# Fitting a nanobody to the strands and helices of a HicA toxin

This site on a bacterial HicA family toxin, part of a type II toxin-antitoxin system, posed a mixed chemical problem. Its strands offered hydrogen-bonding groups among aromatic side chains, while a neighbouring stretch of loop and helix presented nonpolar leucine, proline and methionine. One nanobody had to fit both surfaces at once.

Target sequence: MGRRRIWKPRQVIRALRRLGFTQDRKRGKGDHIWFYKQVICLGSEKHTITTMIDPGVDDIPHSTMGYILDALALDDERFYKAYKGKYTEEMYEEYLLTVPKKRLLPPAMRR

Starting nanobody: QVQLVESGGGLVQAGGSLRLSCAASGFTVRLAFMAWYRQAPGKEREWVAAIFPGDGSTKYADSVKGRFTISRDNAKNTVYLQMNSLKPEDTAVYYCYVWAGGDYWGQGTQVTVSA

This is the structural model for those sequences.
């Protein structure tokens, strides 16, 4: 609660790349950088996880960071370990095999 | 920056058709979960149709299934909602939506279906 980590855009970008996300370079020339990863979920279902980063902020707002983590189905601790190289793309992919595709949809669509 | 611009709304008689367009900029529509929502006067915003990233599979609300079709044109970076056999109950403001670590909405386009 009062001890939430402050994330910089470069840290988030590094973590995303280490988790195997690819930058969308065709359409992502605006103020925001878009990342995507094609994944396999519970029941061998395919999905594409997409998120975006505003590289122009000094610190990513806590609410924005919450939305990013939710879209990845990750917590702050595992994402920080990804940033540090301790939680790998292979670990993330293995974890996602246990995650229903519904969990990776917008919250309103998860019911 | 993300922008969603809806167009194609208007006044149509029951039984008629309209095609809504959502021109997207700042991201590639093929890579994101996109949807149409609608909000009728005095009612809560409700989901209508969704198109999934990648393979482009679709889902529909029961009230529109068989009448509405969501699709996308990757070359134009645009998502469509083809609305056929329109009913007065379909009258609403229709919103384009994208999910990408947050909810992003267009400004909405009015569809009015007269008896």

All structures were predicted, and every outcome came from comparing computed interfaces rather than from measurement. Numbering runs sequentially along each chain, not by an antibody scheme, and residues are the binder's unless assigned to the target.

## The three loops across the site

Trial 1 made Gly101Ser in CDR3, where glycine only grazed target Thr50, Thr51, Tyr67, Ile68 and Ala71. Predicted binding held steady against the starting design, which was kept. Serine hydrogen-bonded to target Thr51 and the target Met52 backbone, but lost packing at Phe33, Pro53 and Ala100 may have cancelled the benefit.

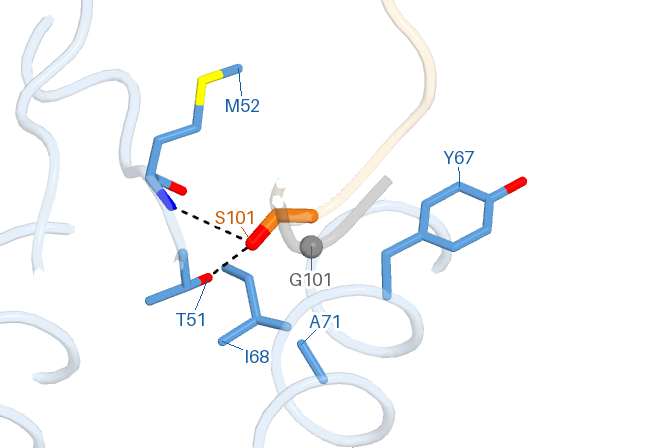
Gly101Ser, with the old residue gray, the new one orange, and target Thr51, Met52 and Tyr67 blue. Throughout, dashed lines are the polar contacts of just the one model drawn; only those that persist from model to model count as bonds in the text.

Trial 2, Phe27Tyr/Phe52Trp, changed a CDR1 ring lying against target Trp34 and a CDR2 ring against target Lys101 and Leu105. Of the two designs, the start was by far the better predicted binder. The variant could not be placed reliably, leaving no contacts to explain why.

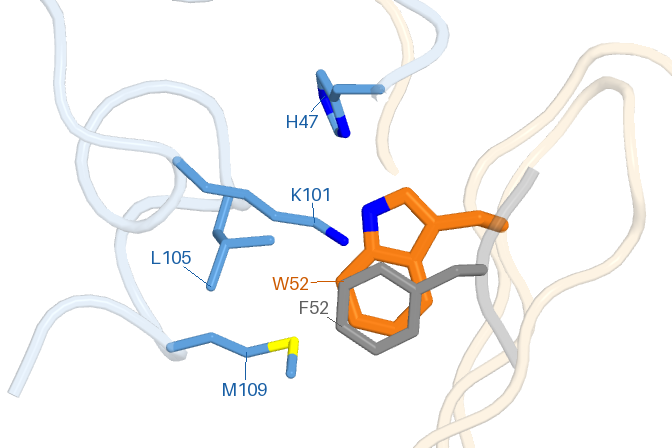
Phe52Trp near target Lys101, Leu105 and Met109.

Trial 3 introduced Gly26Leu/Pro53Tyr. The Gly26 backbone in CDR1 had hydrogen-bonded to target Trp34, and Pro53 in CDR2 had rested on target His47 and Thr48. With these mutations, the complex was expected to be much less stable. No dependable pose emerged. Glycine and proline both shape backbones, so either replacement might have distorted a loop.

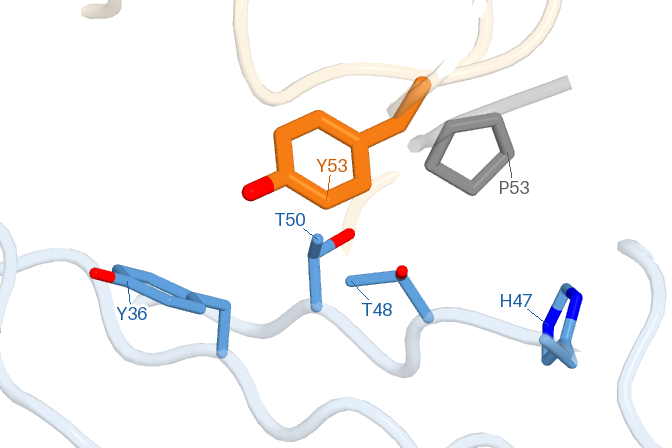
Pro53Tyr near target Tyr36, His47 and Thr48.

Trial 4, Phe27Leu/Gly54Pro, replaced the ring on target Trp34 and a CDR2 glycine that skimmed target Thr48. Modelled binding deteriorated relative to the start. The nanobody shifted: Pro54 met target Thr48 and Arg30 formed a salt bridge with target Asp24, but Leu27 hardly reached target Trp34, and Val2 and Gly26 let go of it. Loosening around that tryptophan plausibly outweighed the gains.

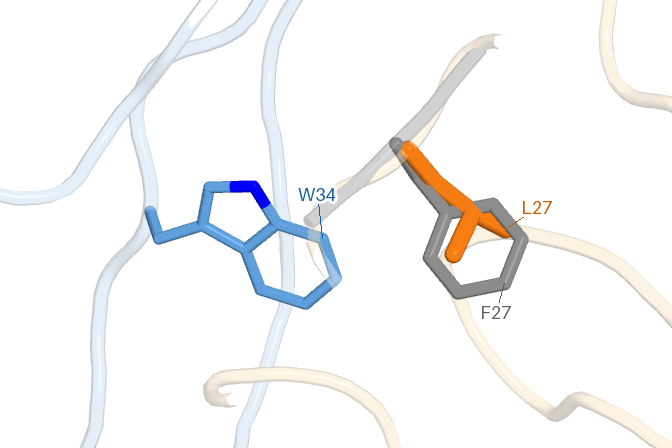
Phe27Leu beside target Trp34, with the old binder overlaid on the new pose.

Trial 5, Pro53Tyr/Gly101Arg, altered the proline on target His47 and Thr48 and the glycine between the target's strand and helix. The prediction strongly preferred the starting design. No clear binding mode was found, perhaps because one or both larger side chains lacked room.

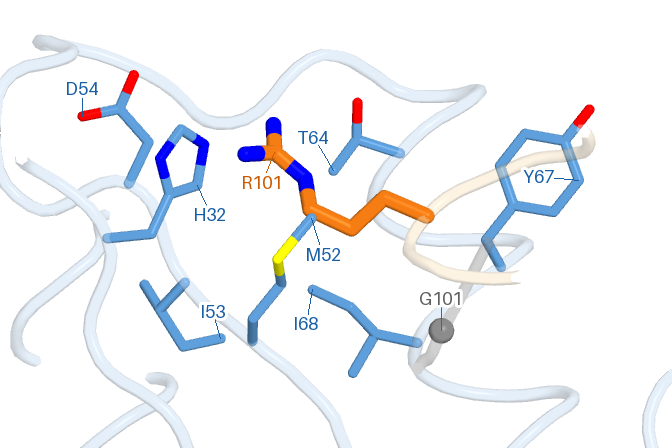
Gly101Arg near target Met52, Asp54 and Tyr67.

## CDR1 and CDR2 along the strands

Trial 6, Leu31Lys/Gly101Arg, changed that same glycine and a CDR1 leucine, which lay against target Asp24 and Tyr36 while its backbone hydrogen-bonded to target Thr50. The computed complex was far less stable than the starting one. Its pose was uncertain, though burying a new charge may have been costly.

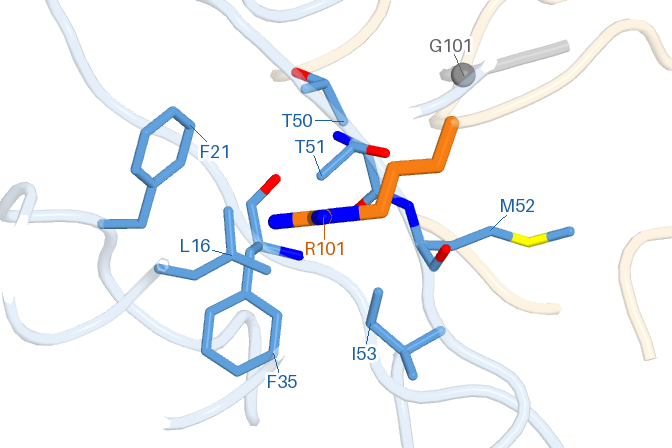
Gly101Arg, overlaid on the earlier pose, near target Phe35, Thr51 and Ile53.

Trial 7 shortened the leucine on target Asp24 and Tyr36 with Leu31Val. Predicted binding was about unchanged, and the start remained the best design so far. Valine kept the packing on target Tyr36 and the backbone bond to target Thr50, suggesting that a smaller nonpolar group sufficed.

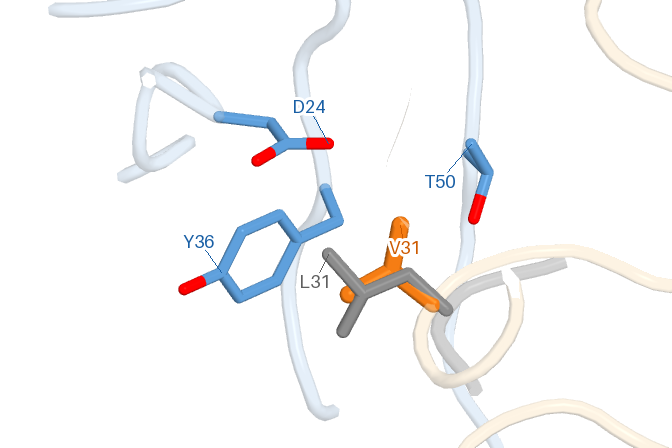
Leu31Val with target Asp24, Tyr36 and Thr50.

Trial 8, Pro53Ser, removed only the ring resting on target His47 and Thr48. The starting design was predicted to bind much better. The variant had no trustworthy pose; a small, flexible serine probably supplied neither proline's packing nor its backbone restraint.

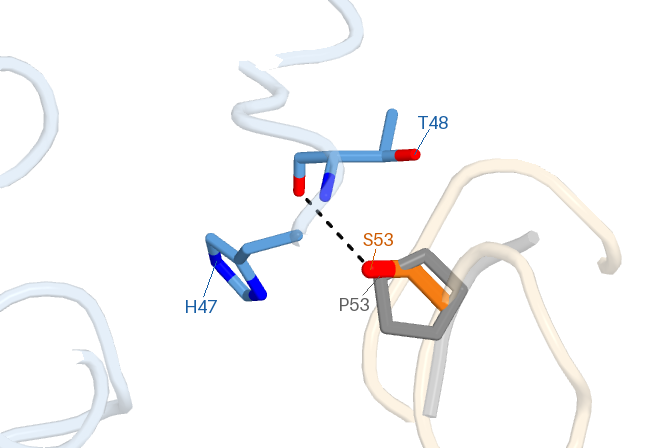
Pro53Ser beside target His47 and Thr48.

Trial 9, Phe52Tyr/Gly54Asn, changed the proline's neighbours, the ring on target Lys101 and Leu105 and the glycine near target Thr48. The complex was predicted to be more stable, and both mutations were carried forward. Tyr52 preserved the ring's contacts, while Asn54 hydrogen-bonded to target Gln38 and Thr48. Those bonds may have helped, but neither mutation was tested alone.

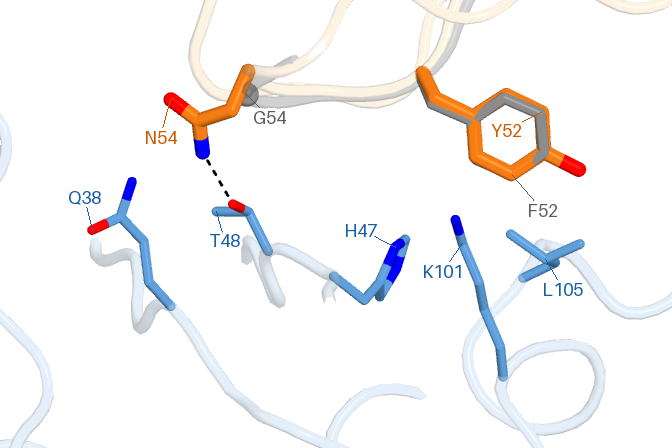
Phe52Tyr/Gly54Asn with target Gln38, Thr48, Lys101 and Leu105.

Trial 10 added Pro53Asn, again at the contact with target His47 and Thr48. Computed binding weakened against the best design so far. Asn53 hydrogen-bonded to target Thr48 and Thr50, but Asn54 traded its bonds to target Gln38 and Thr48 for contacts with target Lys46 and His47. The new bonds apparently could not make up for proline's shape.

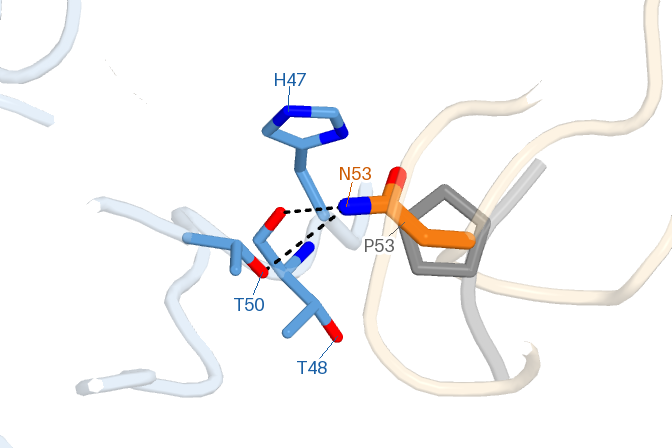
Pro53Asn with target His47, Thr48 and Thr50.

## CDR3 and CDR2, from the proline patch to the strands

Trial 11, Trp99Phe, shrank a CDR3 ring nestled against target Ala71, Leu105, Pro106 and Pro107. The best design so far was by a wide margin the stronger predicted binder. Phenylalanine kept the prolines and reached target Tyr67, but lost target Ala71 and Leu105. The pose moved, pulling Val2 and Gly26 off target Trp34. A shorter ring with no polar group may have anchored it poorly.

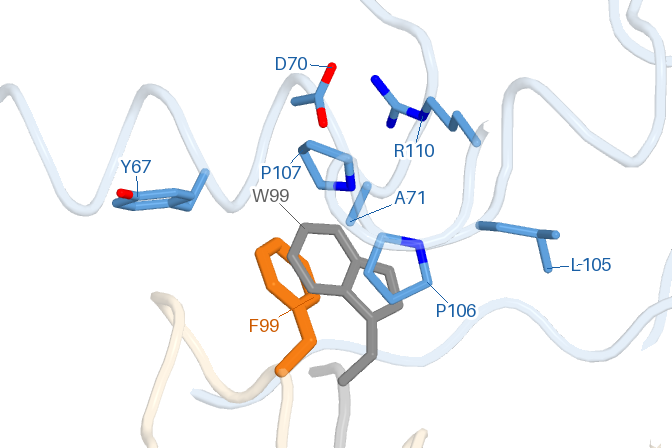
Trp99Phe among target Tyr67, Ala71, Pro106 and Pro107.

Trial 12, Pro53Arg, put a long, charged side chain where proline met target His47 and Thr48. The modelled complex became far less stable than with the best design so far. It had no reliable pose, consistent with this position needing a compact, rigid residue.

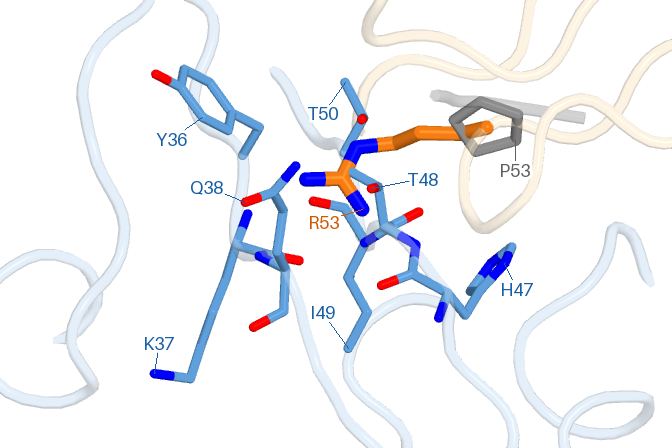
Pro53Arg, overlaid on the earlier pose, near target Tyr36, Gln38 and Thr48.

Trial 13, Trp99Tyr, returned to the ring on target Ala71, Leu105, Pro106 and Pro107. Predicted binding improved over the best design so far, and the mutation was kept. Tyrosine retained that packing and hydrogen-bonded to target Arg110, while Gly101 gained a backbone-to-backbone bond with target Thr50. The contrast with phenylalanine pointed to the hydroxyl as the useful feature.

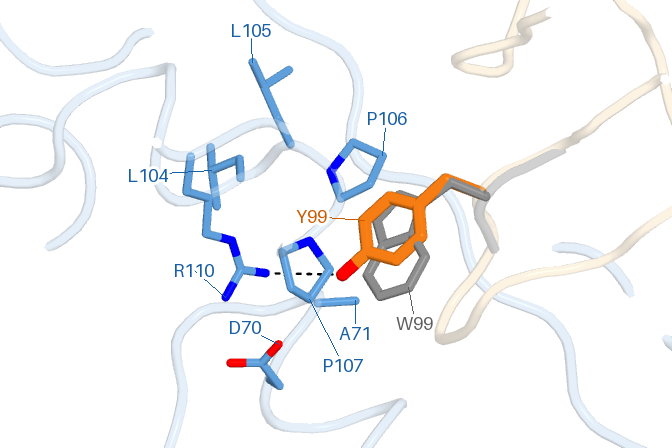
Trp99Tyr among target Ala71, Leu105, Pro106 and Arg110.

## CDR1 and CDR3 between strand and helix

Trial 14, Arg30Ser/Asp103His, replaced charged residues in CDR1 and CDR3 that only brushed target Gln38 and Pro106, respectively. The variant was the better predicted binder and became the best design so far. Ser30 made no lasting contact, His103 settled against target Tyr67 and Pro107, and Gly26 lost its bond to target Trp34. Histidine likely suited those rings better than a carboxylate, although removing the arginine may also have contributed.

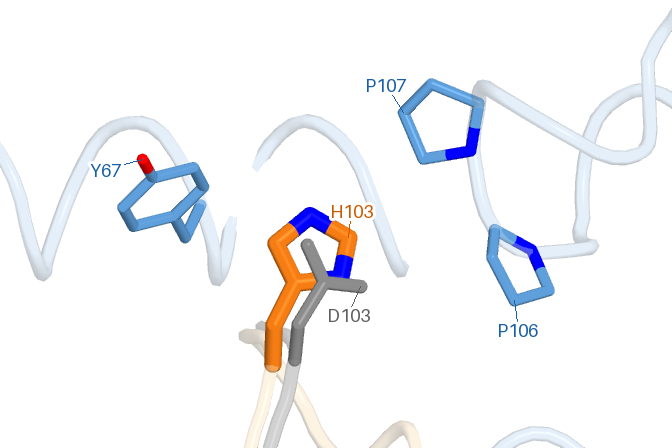
Asp103His with target Tyr67, Pro106 and Pro107.

Trial 15, Ala100Leu, enlarged a CDR3 side chain tucked against target Trp34, Thr50 and Thr51. The complex was expected to be much less stable than with the best design so far. Leu100 touched target Thr50 and made a backbone bond with target Met52, but Thr28 and Leu31 lost their backbone bonds to target Asp24 and Thr50. The extra bulk probably disturbed the seating of CDR1.

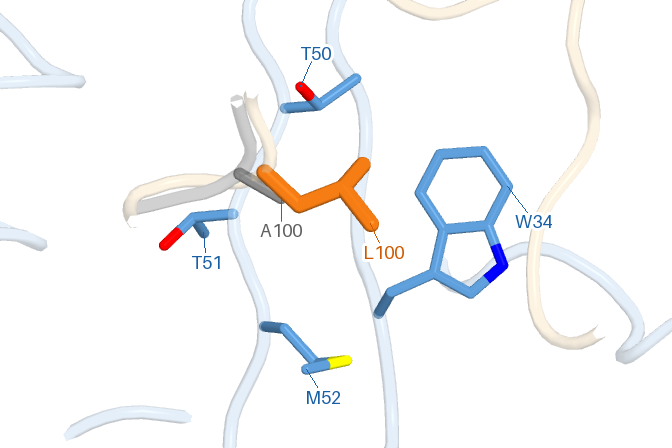
Ala100Leu with target Trp34, Thr50 and Met52.

Trial 16, Phe27Tyr/Ala100Leu, changed that alanine together with the phenylalanine that also touched target Trp34. Predicted binding fell sharply from the best design so far, and no credible pose remained. Ala100Leu had been damaging alone, so the tyrosine's own effect was unresolved.

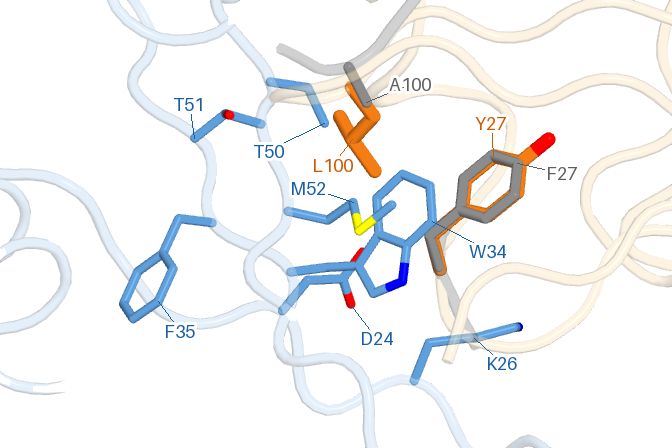
Phe27Tyr/Ala100Leu, overlaid on the earlier pose, near target Asp24, Trp34 and Thr50.

## The whole interface

The best design overall carried Arg30Ser/Phe52Tyr/Gly54Asn/Trp99Tyr/Asp103His. Its interface was confidently modelled, and it was predicted to bind far better than the start.

Final nanobody: QVQLVESGGGLVQAGGSLRLSCAASGFTVSLAFMAWYRQAPGKEREWVAAIYPNDGSTKYADSVKGRFTISRDNAKNTVYLQMNSLKPEDTAVYYCYVYAGGHYWGQGTQVTVSA

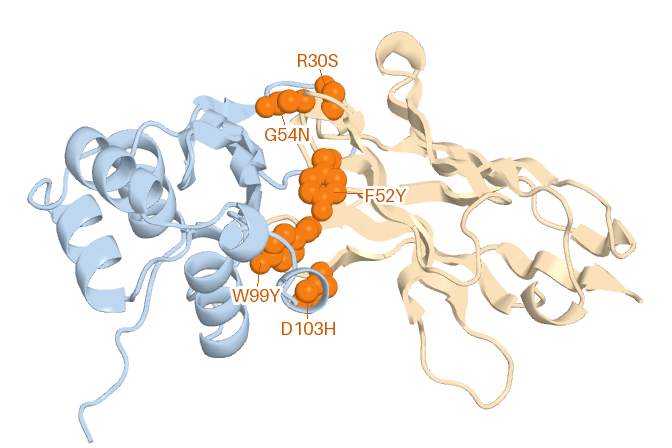
The final complex, with the target pale blue, the binder pale orange and the mutated side chains as orange spheres.

Around the target's proline patch, the predictions favored rings: Phe33 and Tyr97 on target Pro106, Tyr99 with its hydroxyl available to target Arg110, and, each as part of a paired change, Tyr52 and His103. Along the strands, they favored Phe27 on target Trp34, leucine or valine at 31, proline at 53 and a small alanine at 100, with Thr28 and Asn54 supplying side-chain hydrogen bonds. Position 101 accepted glycine or serine, whereas both paired changes containing arginine there fared badly.

The predictions argued against replacing Pro53, adding bulk at 100 or using phenylalanine at 99. New contacts tended to pay off when the backbone bonds from CDR1 to target Asp24 and Thr50, and the nanobody's overall seating, were preserved.